Shaping a minibinder for a LuxR family regulatory protein

The binder covers a patch of helices and loops on a LuxR family regulatory protein from Pseudomonadota. This surface combines leucine and tyrosine side chains, a loop rich in threonine, and several lysines and arginines. The 94-residue minibinder meets it mainly through its second and fourth helices. Every structure and every verdict on binding here comes from computation, not from experiment.

Target sequence: MIVNISDNAHSHEKRLTPALYRLLEACLEKKTTNTKVLAAHLCRSPATIRTEFQRVLAFMDAHCRYEALRAAEENGLIRRKRR

Starting binder: MSEEEEREIDEFIEELAKSDASLERLIYRLMDKVSEIADPEEMSERTARRIVNKFLRKLRGPSRRDKRRLARLFLRLYRDYKRYFREDAEEEAQ

Structure prediction before any mutation:
């Protein structure tokens, strides 16, 4: 088992860029991973949102947006805000 | 789902069926595309089942048993996605 991919230092030493962090937070705020919704919310083009998600998938070693979002939260990179 | 979203997903399914990736990986990619274009929270389980079955019908190699297993994987991802955001709403509402 693993692997401690974590050595977590691995995750700790890699940081999301501010733009990718905002994208993941927006998913939690809007409760969605839909490109058009997020683009409107963040005032970015849909193409930019798609590119940023590809980077998030690669960063999290994830294969779909939901998986990446869950992994980011489980690893402490983002946190749901109380409302 | 709108007709435009359905067409976009149908086009993706055509390309996805040509891919060499493992079958499980293809299911994850299908879920990713659905999450990008349509909101799984806003679609019904019946629609999600229709989407994955449309994809599986394009695959020629897998047995009927394998196709059922892959459909269950997709639907599990769909339900986990809906539960993920609903659990957040439930905690706030309580």
């Amino acid at each position: 088992m693993i692997v401690n991919i974590s050595d977590n230092a691995h995750s700790h030493e890699k940081r999301l860029t501010p733009a990718l962090y905002r994208l993941l937070e927006a998913c939690l705020e809007k409760k969605t991973t839909n490109t058009k919704v997020l683009a409107a919310h963040l005032c970015r083009s849909p193409a930019t949102i798609r590119t940023e998600f590809q980077r998030v998938l690669a960063f999290m070693d994830a294969h779909c947006r939901y998986e990446a979002l869950r992994a980011a939260e489980e690893n402490g990179l983002i946190r749901r805000k109380r409302r | 789902m709108s007709e435009e979203e359905e067409r976009e997903i149908d086009e993706f399914i055509e390309e996805l069926a040509k891919s060499d990736a493992s079958l499980e990986r293809l299911i994850y990619r299908l879920m990713d595309k659905v999450s990008e274009i349509a909101d799984p929270e806003e679609m019904s389980e019946r629609t999600a089942r229709r989407i994955v079955n449309k994809f599986l019908r394009k695959l020629r190699g897998p047995s009927r048993r394998d196709k059922r297993r892959l459909a269950r994987l997709f639907l599990r991802l769909y339900r986990d996605y809906k539960r993920y955001f609903r659990e957040d709403a439930e905690e706030e509402a309580q």

Each variant is made from, and compared with, the best design so far, initially the starting binder. Residues belong to the binder unless identified as the target's.

1. Problem: Phe85, on helix 4, rests against target Lys31, Thr32 and Leu69. What does Phe85Trp do? Solution: The variant is a poorer predicted binder. It cannot be placed reliably on the target, so its contacts are unknown. The larger double ring may fit less easily between the target's loop and helix.

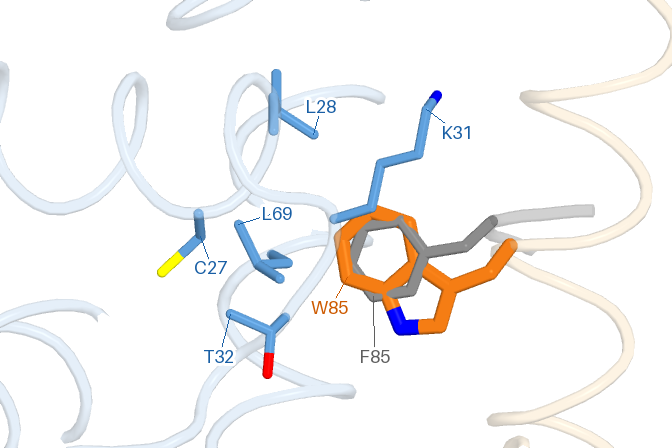
Phe85Trp is shown with the old side chain in gray, the new one in orange, and target Cys27, Leu28, Lys31, Thr32 and Leu69 in blue. These views use one predicted model apiece and draw its polar contacts as dashes; the text follows the consensus of the predictions, so the two can differ.

2. Problem: Glu36 forms salt bridges with target Arg50 and Arg65, Asp80 touches target Tyr66, and Asp88 pairs with target Lys31 and Arg80. How do Glu36Thr, Asp80Tyr and Asp88Glu fare together? Solution: Predicted affinity falls. Thr36 keeps its backbone bond to target Thr35 and Tyr80 still meets target Tyr66, but Glu88 has no lasting contact. The lost salt bridges at 36 and 88 are a plausible cause, though no single change can be blamed.

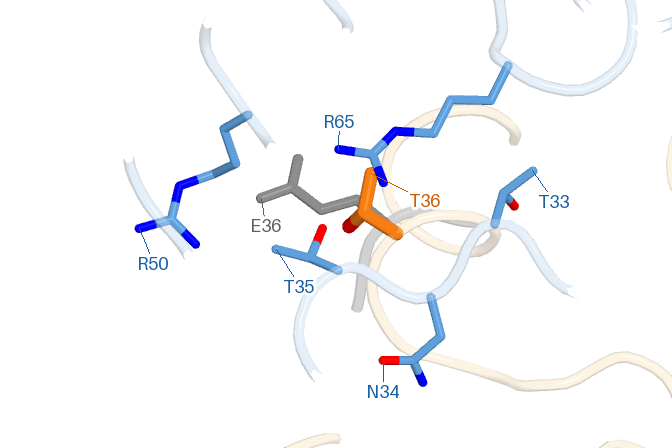
Glu36Thr is shown with target Thr33, Asn34, Thr35, Arg50 and Arg65.

3. Problem: What happens when Phe85Gly removes the ring that lies against target Lys31, Thr32 and Leu69? Solution: The modelled interaction gets much weaker, and no dependable bound structure emerges. Glycine probably leaves a hydrophobic space unfilled, and its flexibility may also loosen helix 4.

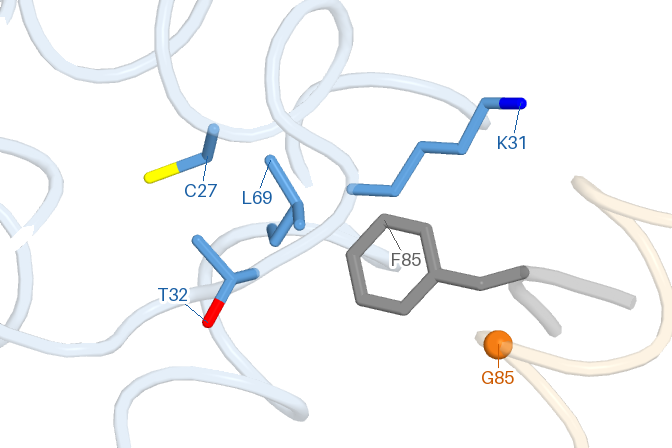
Phe85Gly appears beside target Cys27, Lys31, Thr32 and Leu69.

4. Problem: Arg25 hydrogen-bonds to target His63, Tyr84 lies among target Leu28, Tyr66, Leu69, Arg70, Glu73 and Arg80, and Asp88 pairs with target Lys31 and Arg80. What follows from Arg25His, Tyr84Glu and Asp88Tyr? Solution: The predicted effect is strongly negative, with the binder's position left uncertain. Replacing a ring with an acid near the target's leucines and Glu73 is a likely cost, but the other changes may contribute.

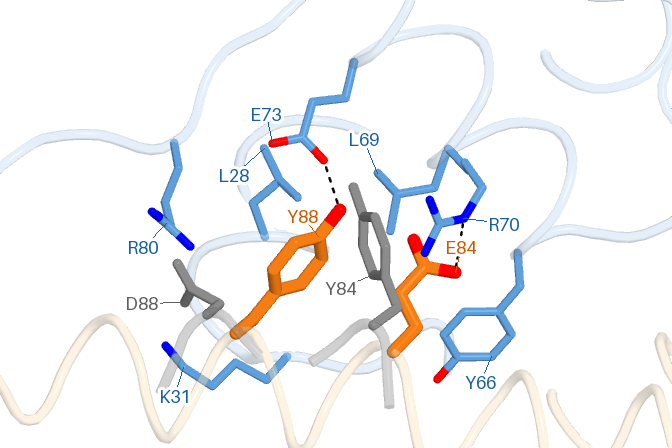
Tyr84Glu and Asp88Tyr are drawn with target residues including Lys31, Tyr66, Glu73 and Arg80.

5. Problem: Glu36, near the end of helix 2, offers its charge to target Arg50 and Arg65. How does Glu36Ile compare? Solution: It is predicted to impair binding. There is no trustworthy complex to inspect, but isoleucine cannot form salt bridges, which suggests that these arginines prefer an acidic partner.

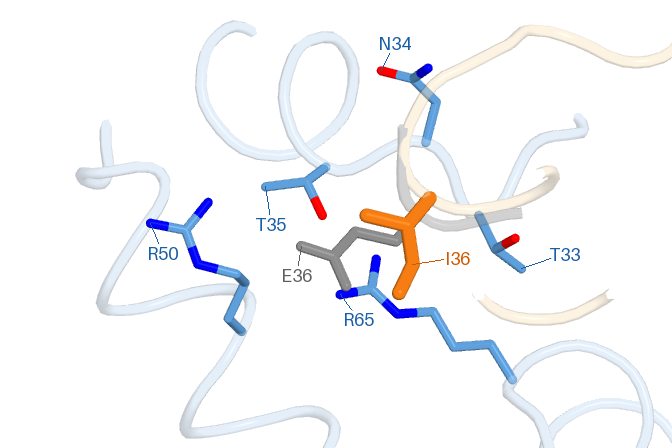
Glu36Ile is shown near target Thr35, Arg50 and Arg65.

6. Problem: Glu41 sits in the loop after helix 2 and has no persistent contact with the target. What does Glu41Arg do? Solution: Predicted affinity rises, and this becomes the best design so far. Arg41 lies against target Lys31 and hydrogen-bonds to its backbone, while Asp39 loses its bond to target Thr32. Arginine's reach and its ability to donate hydrogen bonds probably suit this target loop.

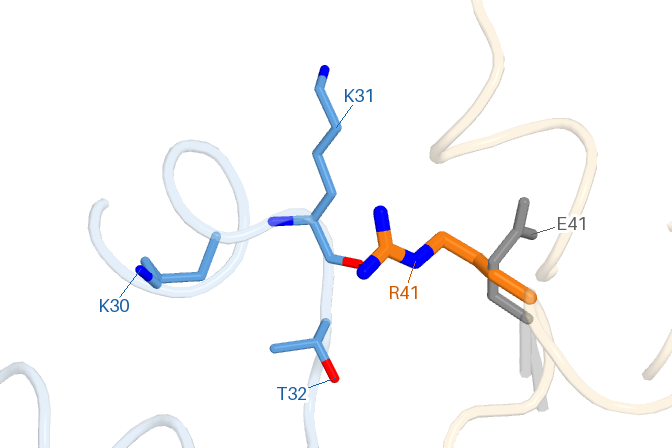
Glu41Arg appears beside target Lys30, Lys31 and Thr32.

7. Problem: Ala71, on helix 4, lies away from the target. What is the effect of Ala71Arg? Solution: Predicted binding is about the same, and the change is not kept. Arg71 also finds no partner, presumably being too distant. A salt bridge appears between Asp88 and target Arg80 without evident benefit.

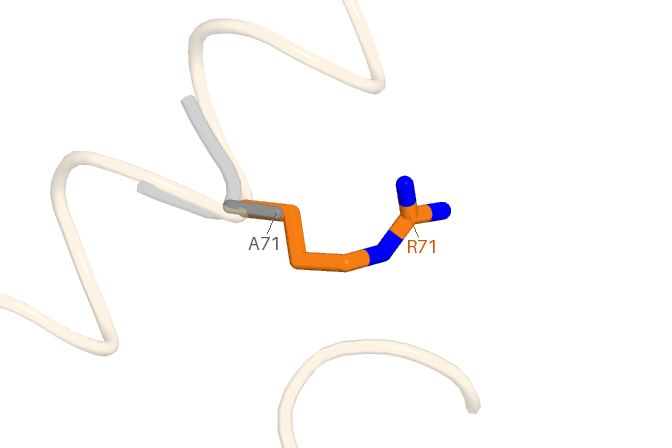
Ala71Arg is shown with no target residue close enough to draw.

8. Problem: Asp32 touches target Cys64 and bonds to the backbone of target Arg65. Tyr84 nestles around target Tyr66 and Leu69 and bonds to target Glu73, while Ala89 has no regular partner. How do Asp32Glu, Tyr84Gly and Ala89Met fare? Solution: The variant is a far poorer predicted binder, with no reliable placement. Losing the broad packing of Tyr84 would fit with variant 4, although neither variant isolates it.

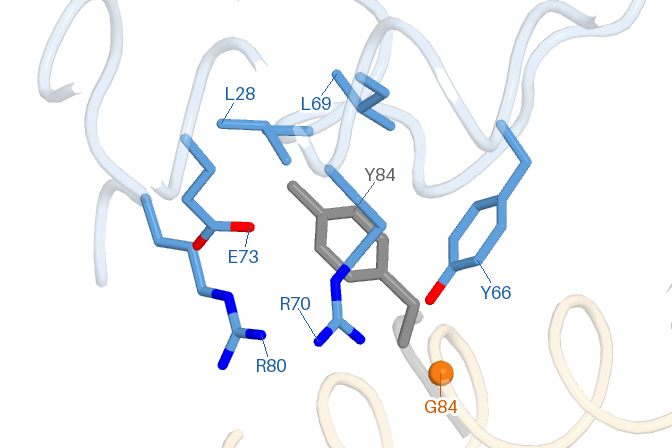
Tyr84Gly is drawn among target Leu28, Tyr66, Leu69, Arg70, Glu73 and Arg80.

9. Problem: Asp32 meets target Cys64 and Arg65, Asp80 meets target Tyr66, and Phe85 meets target Lys31, Thr32 and Leu69. What comes of Asp32Asn, Asp80Thr and Phe85Tyr? Solution: Predicted affinity falls sharply. The complex is too uncertain for contacts to explain why. An added hydroxyl might crowd position 85, or the loss of charge might weaken the hydrogen bond from position 32.

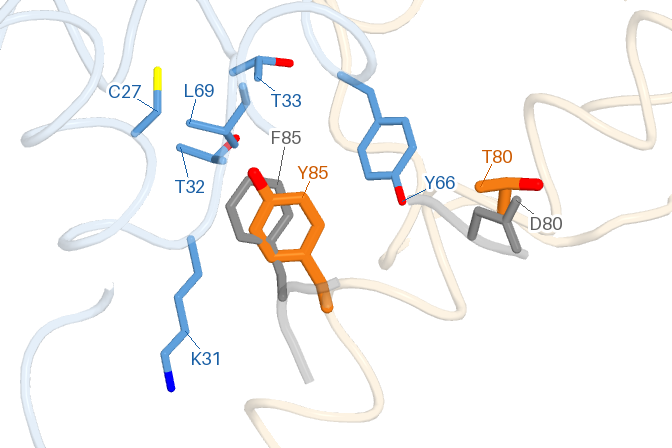
Phe85Tyr and Asp80Thr are shown near target Lys31, Thr32, Tyr66 and Leu69.

10. Problem: In the best design so far, Asp88 on helix 4 has no stable contact with the target. What does Asp88Ile do? Solution: The modelled interaction gets much stronger, and the change is carried forward. Ile88 presses against target Lys31 and Arg80. Ala89 now touches target Lys31, and Glu91 forms a salt bridge with target Arg80, which Tyr84 no longer rests on. Lysine and arginine have long hydrocarbon stems beneath their charged tips, and these probably suit a nonpolar neighbour.

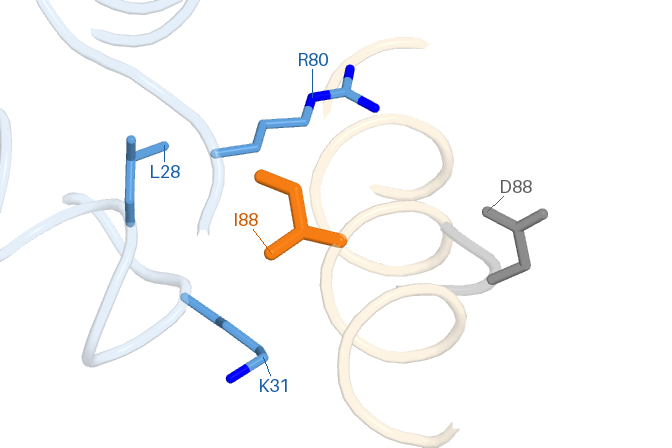
Asp88Ile is shown with target Leu28, Lys31 and Arg80, with the old binder laid onto the new pose.

11. Problem: Arg25 bonds to target His63, Met31 has no consistent target contact, and Asp80 lies against target Tyr66. What is the result of Arg25Gln, Met31Phe and Asp80Leu? Solution: The set is predicted to improve binding, and all three changes are kept. Gln25 lets go of target His63, Phe31 grazes target Cys64 and Tyr66, and Leu80 rests on that same tyrosine. More hydrophobic surroundings for its ring may be the reason, but the credit cannot be divided.

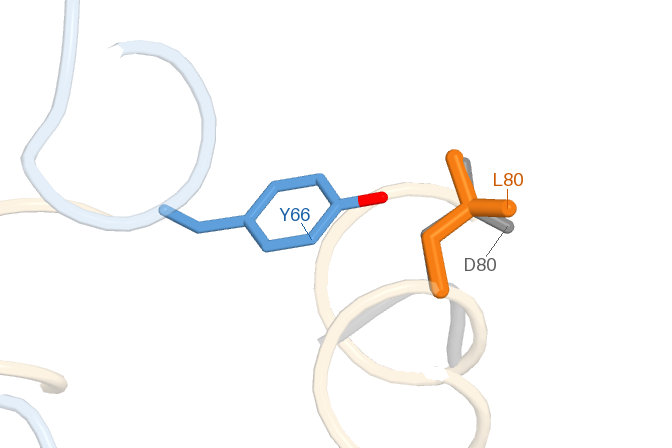
Asp80Leu appears beside target Tyr66.

12. Problem: Tyr84 contacts target Leu28, Tyr66, Leu69 and Arg70 and hydrogen-bonds to target Glu73. How does Tyr84Ile compare? Solution: The predicted effect is negative. Ile84 reaches only target Tyr66 and Arg70, and Ser35 loses its backbone bond to target Asn34. Hydrophobicity alone seems insufficient here, as isoleucine lacks both the tyrosine's reach and its hydroxyl.

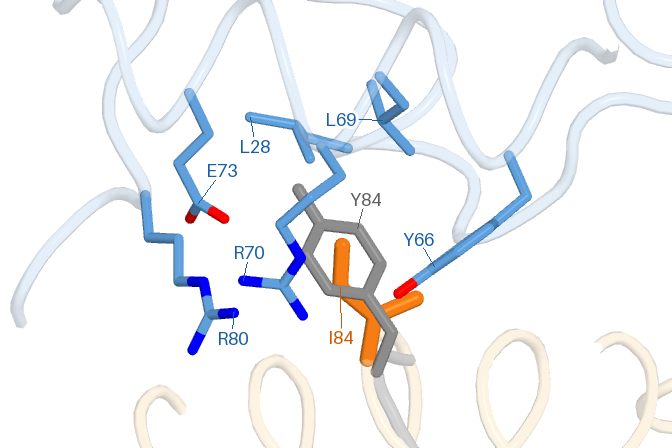
Tyr84Ile is drawn among target Leu28, Tyr66, Leu69, Arg70, Glu73 and Arg80.

13. Problem: Phe31, on helix 2, just brushes target Cys64 and Tyr66. What happens with Phe31Trp? Solution: The modelled interaction gets weaker. Trp31 settles against target Cys64, but the backbone bond between Ser35 and target Asn34 disappears. The bulkier ring may nudge helix 2 out of alignment with the target loop.

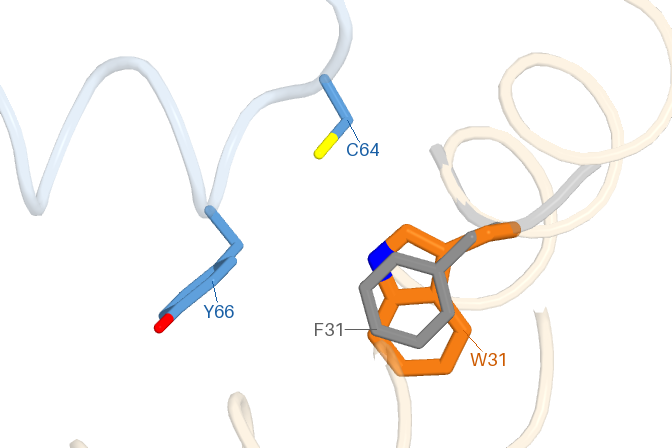
Phe31Trp is shown with target Cys64 and Tyr66.

14. Problem: Glu36 bonds to the backbone of target Thr35, touches target Arg50 and pairs with target Arg65, while Lys33 and Ala93 have no lasting target contacts. What do Lys33Ala, Glu36Asp and Ala93Glu do? Solution: Predicted affinity is essentially unchanged, and the set is not kept. Asp36 forms salt bridges with both arginines, Glu8 pairs with target Lys36, and Tyr28 bonds to target Glu67. These additions do not explain the level result, though preserving the acid at 36 may help.

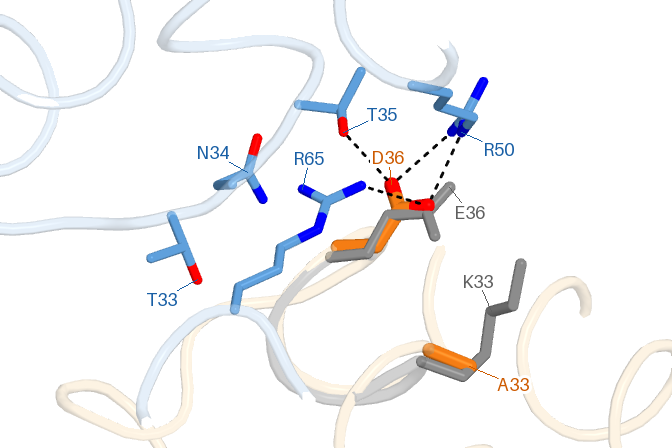
Glu36Asp and Lys33Ala appear near target Thr35, Arg50 and Arg65.

15. Problem: Tyr81 hydrogen-bonds to target Thr33 and leans on target Tyr66, Phe85 sits against target Lys31, Thr32 and Leu69, and Ala89 touches target Lys31. How do Tyr81Trp, Phe85Asp and Ala89Trp fare? Solution: They are predicted to impair binding severely. Trp81 retains only target Tyr66 and Asp85 holds no contact, although Trp89 reaches target Leu28 and Lys31. Ser35, Ala38 and Arg41 all lose hydrogen bonds to the target loop. A loosened hold on that loop is the likely cause, and any of the changes could contribute.

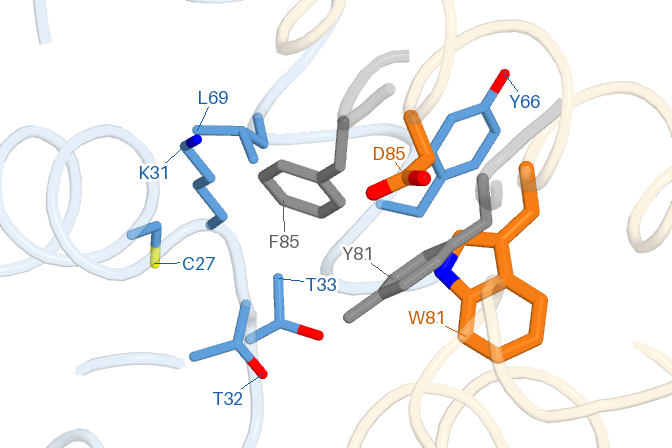
Tyr81Trp and Phe85Asp are shown near target Lys31, Thr32, Thr33, Tyr66 and Leu69.

16. Problem: Glu36 engages target Thr35, Arg50 and Arg65. What does Glu36Asp do alone? Solution: The modelled interaction stays about as strong, so Glu36 remains. Asp36 keeps the salt bridge to target Arg65 and bonds to target Asn34 and Thr35, while Ser35 and Ile37 lose backbone bonds to the target loop. Alongside the threonine and isoleucine variants, this suggests that charge matters more than length here.

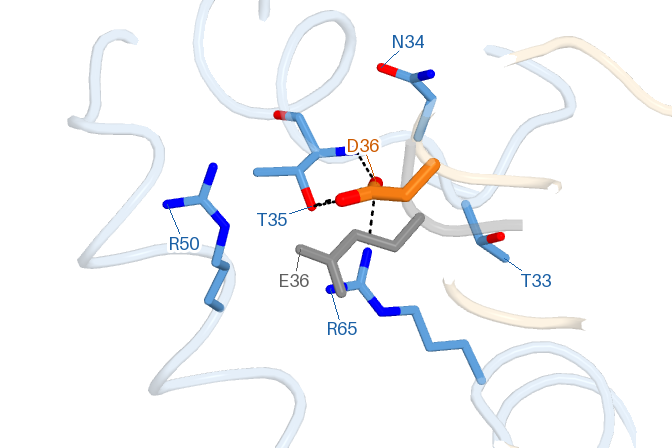
Glu36Asp is drawn with target Thr33, Asn34, Thr35, Arg50 and Arg65.

The best design overall is variant 11, which carries Arg25Gln, Met31Phe, Glu41Arg, Asp80Leu and Asp88Ile. It is a far better predicted binder than the start, and its interface is modelled with confidence.

Final binder: MSEEEEREIDEFIEELAKSDASLEQLIYRLFDKVSEIADPREMSERTARRIVNKFLRKLRGPSRRDKRRLARLFLRLYRLYKRYFREIAEEEAQ

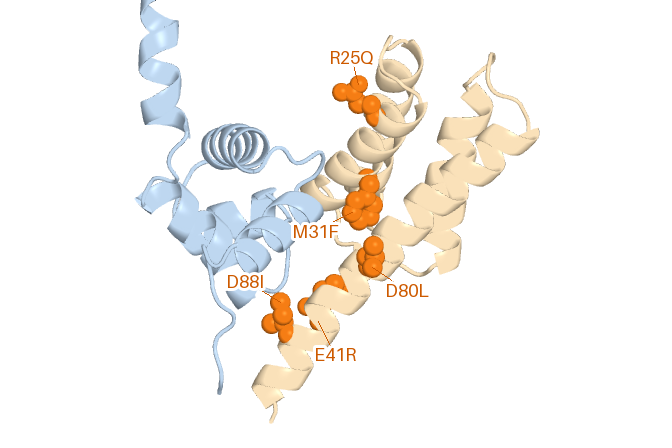
The whole final complex shows the target in pale blue and the binder in pale orange, with side chains that differ from the start as orange spheres.

Against this target, the predictions favor an aromatic and hydrophobic face on helix 4. Tyr84 spans the patch around target Tyr66 and Leu69 and bonds to target Glu73, Phe85 fits beside target Lys31 and Thr32, and Ile88 lies on target Lys31 and Arg80. Leu80 and Tyr81 add packing on target Tyr66, though neither position is tested alone.

Elsewhere, the predictions favor an acid of either length at 36, facing target Arg50 and Arg65, and an arginine at 41 that reaches the backbone of target Lys31. The backbone bonds from binder residues 35 to 38 to target Thr33, Asn34 and Thr35 appear worth preserving. The predictions argue against trading Tyr84 for a smaller side chain, removing or enlarging the ring at 85, putting tryptophan at 31, or giving up the negative charge at 36.